Biochemist: The target is the NTP pyrophosphohydrolase MazG putative catalytic core domain-containing protein from Clostridium bornimense.

Target sequence: MDNKELVEVVDKAIEYCDKLEKAISNGAELFRSDKIADGSKLLLEILDAIQWVIDVAAGTKDLQTSKVDIEDVNEKLKLAIEAFENSDYNLLGDVLEYEVLEGTSNIKTSLQTVKKNK

Starting binder: SDVDDMSEDELIELVKAEAREMKRIMKGQSVYSRLKAVGPEAFLRYLMRRMKRVEEMDLDASDLSEDDQ

Co-folded model of the target and the binder:
């Protein structure tokens, strides 16, 4: 495995975890403010980007000193998805801010334990 | 389809479709199982290809709140 490419992917995923945290917070505010079209546009981007950082975390799990619980992150995503499917946009905002944001932060923390000079 | 041209109802249905696909992936096939099937170098190339697609996404548009200036 090319260590340089692995480092590049992990570094980019950490960068995108930061972008995701901001986007998730903004999405939570959009849904709580009943801006459903704007929130939905952002949520599409969040879902695709968060799936990618999950894939990076899953693929580097053996290299993480502090390992992320991928199933826990998926469970948090399911809560958000269910809130959206039920059109419960206030709950969706709460789940994004307090569950999905935490899951994203947990991914970032674990990825940072891979980044240490390999 | 260009999401900027979609109505709110169309956007809601698109999110529901993406959510169904994500739930299917979570339940039926872990990424870790696919890593085992293709090997670490092939999976790394998959991650790098996806990285370029993610970079094309407009997560930074959420900063439109700078209009508050």
């Amino acid at each position: 495995m090319d260590n340089k490419e692995l480092v590049e992917v992990v570094d980019k995923a950490i960068e995108y975890c930061d972008k995701l945290e901001k986007a998730i917070s903004n999405g939570a505010e959009l849904f709580r403010s009943d801006k459903i079209a704007d929130g939905s546009k952002l949520l599409l981007e969040i879902l695709d980007a968060i799936q990618w950082v999950i894939d990076v975390a899953a693929g580097t799990k053996d290299l993480q000193t502090s390992k992320v619980d991928i199933e826990d992150v998926n469970e948090k995503l399911k809560l958000a998805i269910e809130a959206f499917e039920n059109s419960d946009y206030n709950l969706l905002g709460d789940v994004l801010e307090y569950e999905v944001l935490e899951g994203t932060s947990n991914i970032k923390t674990s990825l940072q334990t891979v980044k240490k000079n390999k | 389809s260009d999401v900027d041209d979609m109505s709110e109802d169309e956007l809601i249905e698109l999110v529901k479709a993406e959510a169904r696909e994500m739930k299917r992936i979570m339940k039926g096939q872990s990424v870790y199982s696919r890593l085992k099937a293709v090997g670490p170098e092939a999976f790394l190339r998959y991650l790098m290809r996806r990285m370029k697609r993610v970079e094309e996404m407009d997560l930074d548009a959420s900063d439109l709140s700078e209009d508050d200036q």

Every structure and binding outcome here is computed, not measured.

The first candidate makes the binder swaps p.Glu8Phe, p.Phe43Asp and p.Leu47Val. How does it fare?

Structural biologist: Predicted affinity falls. In the binder's third helix, Asp43 loses the phenylalanine's contact with target Gly59, and the shorter Val47 stays by target Trp52 but gives up Val9, Asp55 and Val56. Phe8 keeps the same partners as before. Lost hydrophobic packing is a plausible cause.

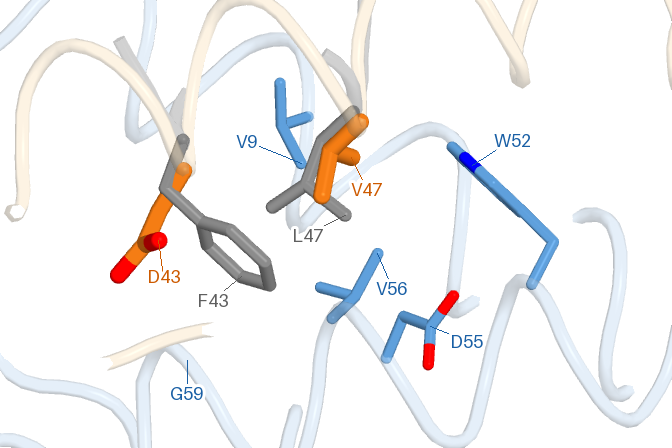
Swaps p.Leu47Val and p.Phe43Asp near target Val9, Trp52, Asp55, Val56 and Gly59, with old side chains gray, new ones orange and target residues blue. In every panel, a dashed line is a polar contact in that particular model; a bond that most other predictions lack is treated as absent in the text.

Biochemist: What about p.Tyr32Lys, p.Glu55Tyr and p.Asp60His?

Structural biologist: Together they are predicted to be neutral, so the starting design stays. In the binder's tail, Tyr55 trades a salt bridge to target Lys12 for packing and hydrogen bonds with Lys12 and Glu15. His60 adds a backbone hydrogen bond to target Glu45, while Lys32 finds no lasting partner. Gains and losses may cancel.

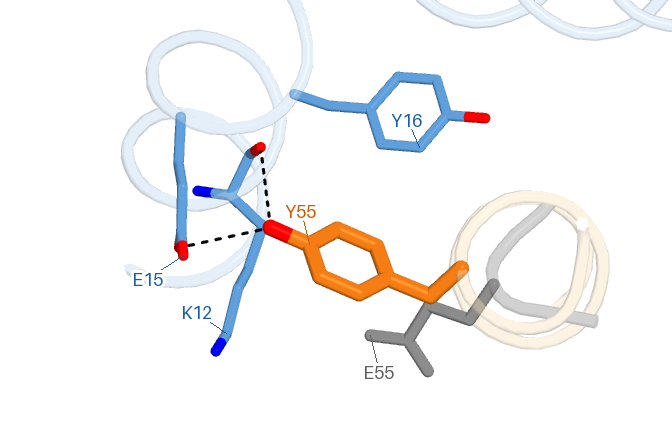
Swap p.Glu55Tyr beside target Lys12, Glu15 and Tyr16.

Biochemist: And p.Leu14Ile, p.Glu18Asp and p.Glu55His?

Structural biologist: That set is expected to reduce affinity. Ile14 and Asp18, in the binder's first helix, still meet target Leu44. His55 makes a backbone hydrogen bond to target Tyr16 but loses the Lys12 salt bridge. Tyrosine lost that bridge too without a net penalty, so it may not be the explanation.

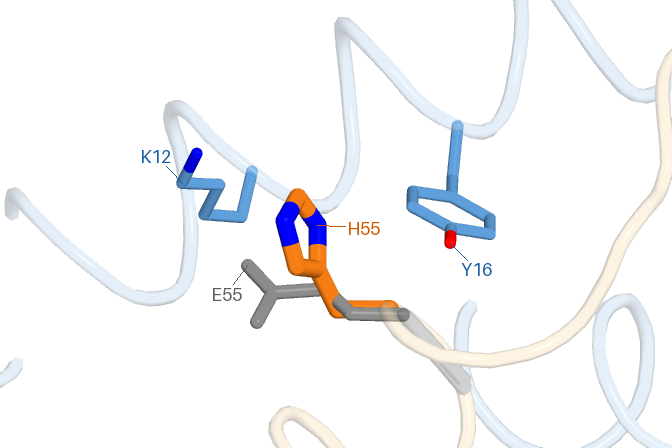
Swap p.Glu55His beside target Lys12 and Tyr16.

Biochemist: What does p.Tyr32Phe do alone?

Structural biologist: It is predicted to be harmless but no improvement, and isn't kept. The tyrosine, in the binder's second helix, only grazes target Ala58 and Asp62, whereas phenylalanine rests against Ala58. The hydroxyl seems dispensable.

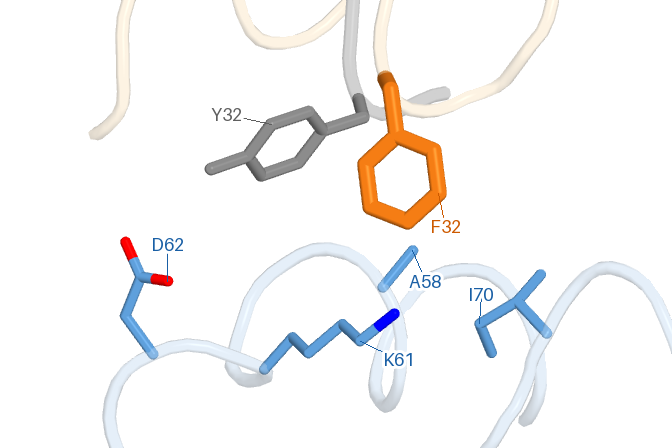
Swap p.Tyr32Phe near target Ala58, Lys61, Asp62 and Ile70.

Biochemist: Next come p.Ile12Leu, p.Glu41Arg and p.Leu59Ile.

Structural biologist: They give a predicted loss. Binder Leu12 keeps target Phe84 but drops Ile36, and Arg41 loses the glutamate's hydrogen bond to the backbone of target Met1. Ile59 gains ground, reaching target Tyr16, Lys19, Ala23 and Ile46 as well as Glu45. Added contacts in one place don't guarantee a better design.

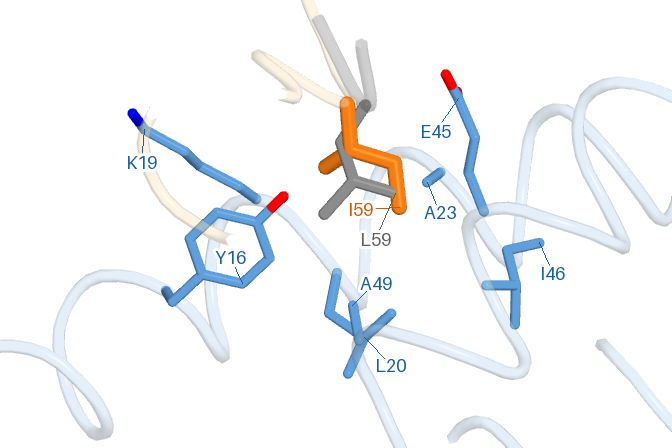
Swap p.Leu59Ile among target Tyr16, Lys19, Leu20, Ala23, Glu45, Ile46 and Ala49.

Biochemist: How about p.Leu11Lys, p.Met51Gly and p.Asp63Pro?

Structural biologist: The combination is predicted to be deleterious. Binder Lys11 abandons the leucine's contacts with target Ala37 and Lys41, perhaps repelled by the latter. Met51 lies against target Glu8, Lys12 and Trp52, but glycine, which also tends to destabilize helices, only brushes Trp52. Pro63's new contact with target Asp38 apparently can't compensate.

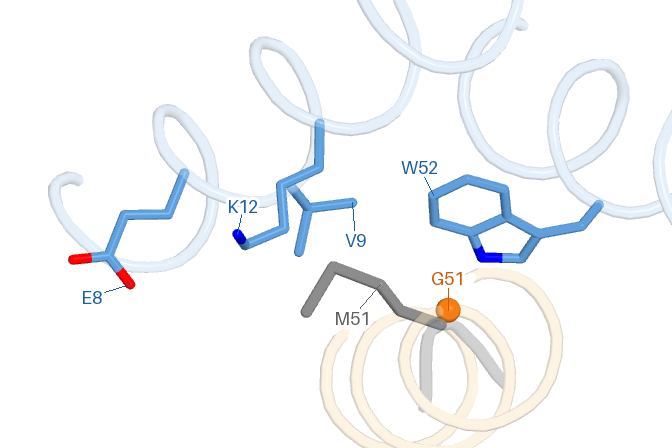
Swap p.Met51Gly near target Glu8, Val9, Lys12 and Trp52.

Biochemist: And p.Met57Leu by itself?

Structural biologist: Predicted affinity rises, making this the best design so far. In the binder's tail, Leu57 keeps the methionine's contacts with target Glu45 and Asp48 and adds Ala49, while binder Glu55 now lies against target Lys12. A branched, less flexible side chain may seat the tail more snugly.

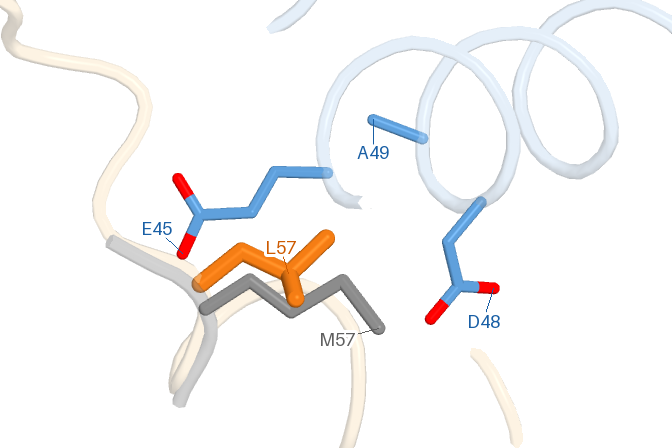
Swap p.Met57Leu beside target Glu45, Asp48 and Ala49.

Biochemist: With Leu57 in place, what of p.Leu14Trp, p.Val15Met, p.Leu35Tyr and p.Leu44Ile?

Structural biologist: They are predicted to be harmful. Binder Trp14 loses target Leu44, and Met15 gains target Lys41 but gives up Leu43 and Phe84. Binder Ile44 sits only loosely where leucine met target Met1, Glu5 and Leu6, while Tyr35 remains marginal. All retain hydrophobic character, so shape probably matters.

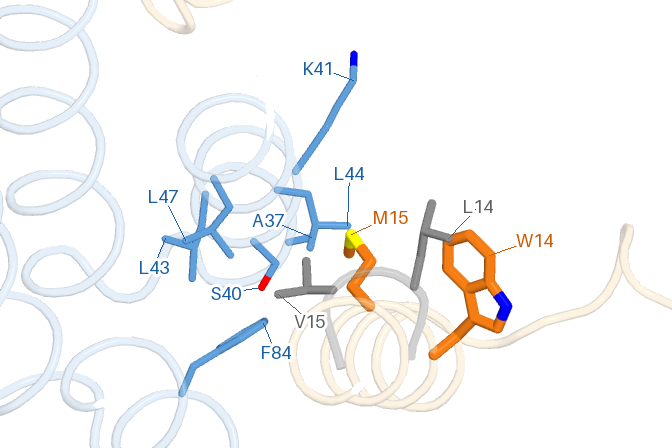
Swaps p.Val15Met and p.Leu14Trp near target Ser40, Lys41, Leu43, Leu44 and Phe84.

Biochemist: What happens with p.Ala19Lys?

Structural biologist: Predicted affinity falls sharply. The binder's small alanine fits against target Ile81, whereas lysine goes to Glu85 instead. Further along the same helix, binder Leu11, Ile12 and Val15 lose target Ala37, Ile36 and Ser40, respectively. I infer that a long, charged side chain doesn't fit and disturbs the helix's seating.

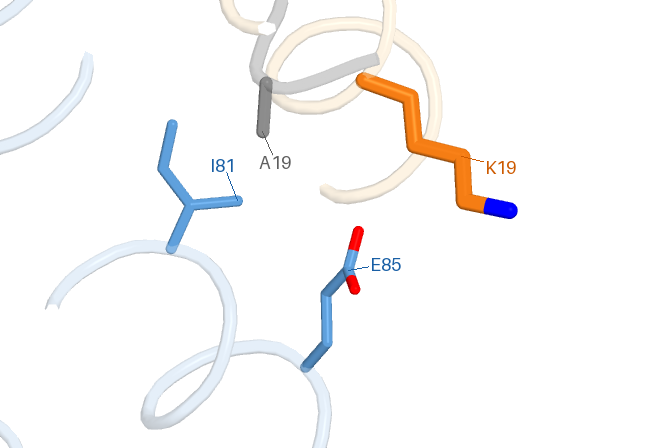
Swap p.Ala19Lys beside target Ile81 and Glu85.

Biochemist: And p.Tyr32Asp, p.Phe43Asn and p.Leu59Glu?

Structural biologist: These are expected to reduce affinity. None of the new residues holds a lasting contact. Binder Tyr32 had target Lys61, Phe43 had Asp55 and Gly59, and in the best design so far Leu59 fills a pocket including target Tyr16, Leu20, Ala23, Ile46 and Ala49. That largely nonpolar site probably suits a carboxylate poorly.

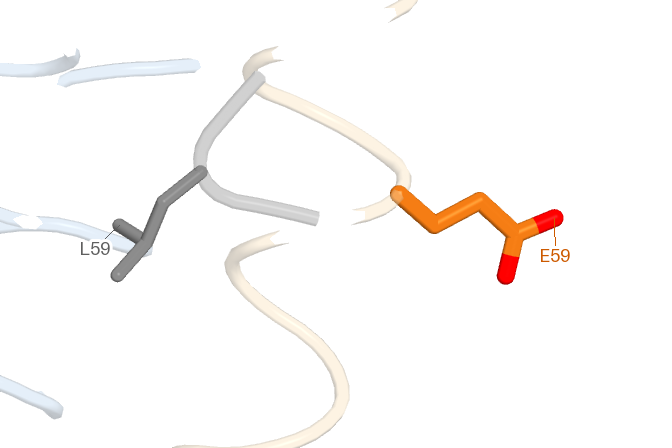
Swap p.Leu59Glu, with the old binder laid onto the new pose and no target residue close enough to draw.

Biochemist: What about p.Val3Tyr, p.Tyr32Phe and p.Met51Gly?

Structural biologist: The result is a predicted loss. Binder Tyr3 settles against target Lys41 and Leu44, which valine hardly reaches, but Phe32 loosens from target Lys61 and Gly51 again surrenders the methionine's packing. Glycine is my suspect, having appeared in an earlier losing candidate, though never alone.

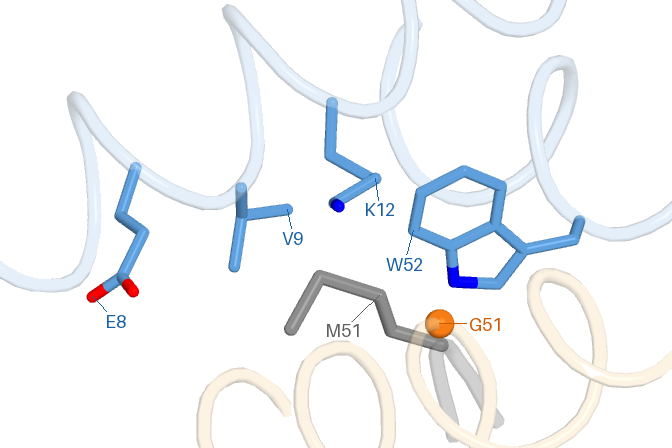
Swap p.Met51Gly near target Glu8, Val9, Lys12 and Trp52.

Biochemist: How does p.Val15Ile fare?

Structural biologist: It is predicted to be deleterious. Isoleucine keeps target Ser40, Leu44 and Phe84 but exchanges Leu43 for Lys41. Binder Asp4 loses its salt bridge to target Lys41, and binder Glu8 and Ile12 lose target Ile36 and Phe84, respectively. Even one extra carbon seems enough to shift this helix.

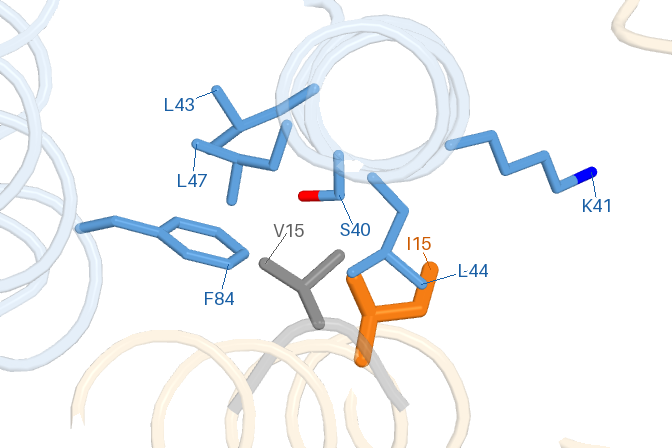
Swap p.Val15Ile among target Ser40, Lys41, Leu43, Leu44, Leu47 and Phe84.

Biochemist: And p.Met22Ile, p.Tyr32Phe and p.Glu55Pro?

Structural biologist: They bring a predicted gain, and all carry forward. Binder Ile22 keeps target Leu47, Gln51 and Ile81, while Phe32 adds Ala58 and Ile70 to Lys61. Pro55 gives up the salt bridge to target Lys12 but nestles against Glu45, Asp48 and Ala49, with a backbone hydrogen bond to Tyr16. Binder Leu57 now reaches target Tyr16 too. Proline may stiffen the tail usefully, but its share isn't isolated.

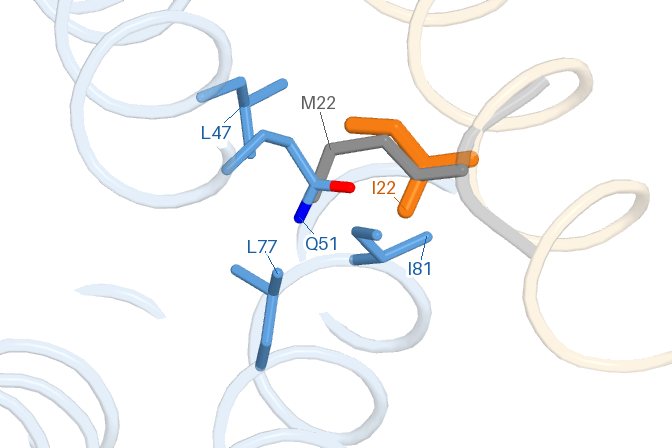
Swap p.Met22Ile among target Leu47, Gln51, Leu77 and Ile81.

Biochemist: On that design, what do p.Asp5Gly, p.Glu8Leu and p.Val15Ile do?

Structural biologist: Predicted affinity falls. Binder position 5 has no lasting partner either way, and Leu8 keeps target Ile36 and Ala37. Ile15 again loses target Leu43, while binder Leu11 and Ile12 let go of target Ala37 and Ile36, respectively. That fits the result for isoleucine alone.

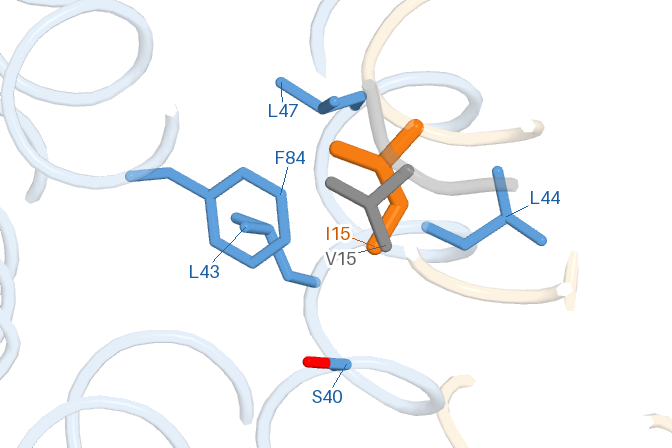
Swap p.Val15Ile among target Ser40, Leu43, Leu44, Leu47 and Phe84.

Biochemist: What of p.Val3Tyr, p.Met48Leu, p.Val54Leu and p.Ala61Pro?

Structural biologist: They are expected to enhance affinity, giving the best design so far. Binder Tyr3 engages target Lys41 and Leu44, and Leu48 retains Glu5 and Val9. The longer Leu54 adds target Lys12 to Tyr16 and Trp52, and Pro61 meets Asn26, Glu29 and Leu30, where alanine had little purchase. Broader packing probably helps, though no single swap can take the credit.

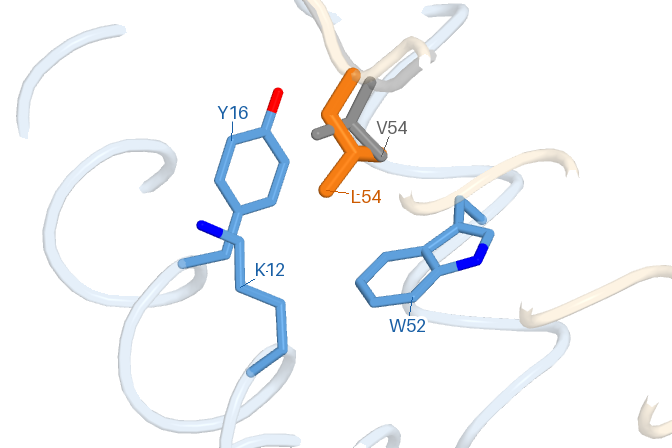
Swap p.Val54Leu beside target Lys12, Tyr16 and Trp52.

Biochemist: From there, how about p.Leu11Gln, p.Glu18Lys, p.Ile22Phe and p.Leu57Glu?

Structural biologist: They give a large predicted loss. Binder Leu57 by now occupies the pocket formed by target Tyr16, Leu20, Ala23, Ile46 and Ala49, and glutamate leaves it, only skimming Lys19. Burying a charge there would probably be costly. Gln11 also loses most of the leucine's packing and Phe22 drops target Ile81, although Lys18 gains Leu44.

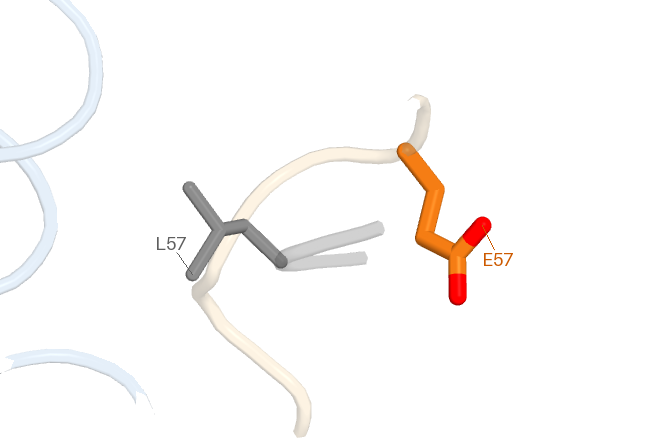
Swap p.Leu57Glu, with the old binder laid onto the new pose and no target residue close enough to draw.

Biochemist: And p.Leu11Lys, p.Lys23Glu and p.Arg50Gln?

Structural biologist: These are predicted to be strongly deleterious. Binder Glu23 forfeits the lysine's salt bridge to target Glu85 and puts a negative charge near Glu82. Gln50 loses the arginine's salt bridge and hydrogen bond to target Asp48, and most of its contact with Trp52. Lys11 again has no steady partner. Both charge mismatch and lost packing likely contribute.

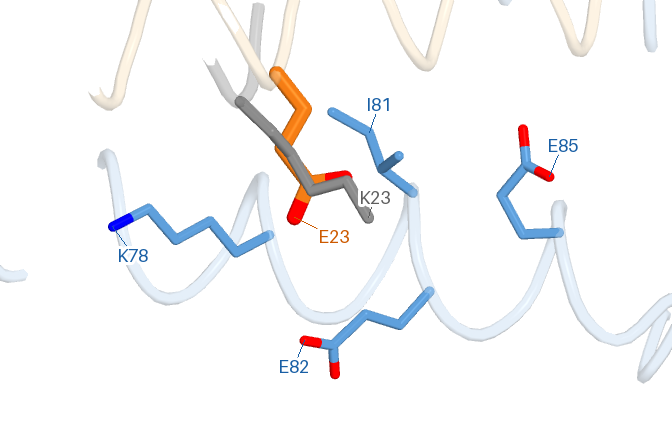
Swap p.Lys23Glu near target Lys78, Ile81, Glu82 and Glu85.

Biochemist: Which design comes out best overall?

Structural biologist: The one combining p.Val3Tyr, p.Met22Ile, p.Tyr32Phe, p.Met48Leu, p.Val54Leu, p.Glu55Pro, p.Met57Leu and p.Ala61Pro. Its predicted affinity is far above the starting design's, and its interface is modelled with confidence.

Final binder: SDYDDMSEDELIELVKAEAREIKRIMKGQSVFSRLKAVGPEAFLRYLLRRMKRLPELDLDPSDLSEDDQ

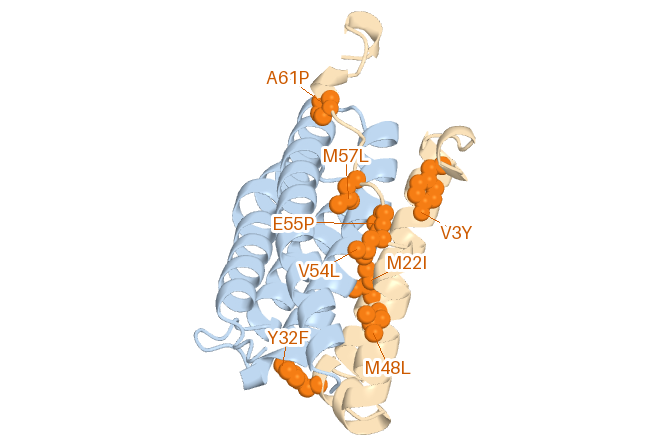
The whole final complex, with the target pale blue, the binder pale orange and side chains that differ from the start as orange spheres.

Biochemist: So what does this target want from a binder?

Structural biologist: The predictions favor closely fitted nonpolar side chains along the binder's first helix: Leu11, Ile12, Val15, Ala19 and Ile22, facing target Ile36, Ala37, Leu44, Leu47, Ile81 and Phe84. Single swaps argue for keeping valine at 15 and alanine at 19.

In the third helix, they favor substantial hydrophobic residues at binder positions 43, 44, 47, 48 and 51, covering target Met1, Val9, Trp52, Val56 and Gly59. In the tail, they favor Leu57 in the pocket by target Tyr16 and Ile46, supported by Leu54, Pro55, Leu59 and Pro61. Positive binder residues Lys23 and Arg50 suit target Glu85 and Asp48.

They disfavor added bulk at binder positions 15 and 19 and, on evidence from combined swaps, polar residues at 11 and 43, glycine at 51, and negative charge at 23, 57 and 59.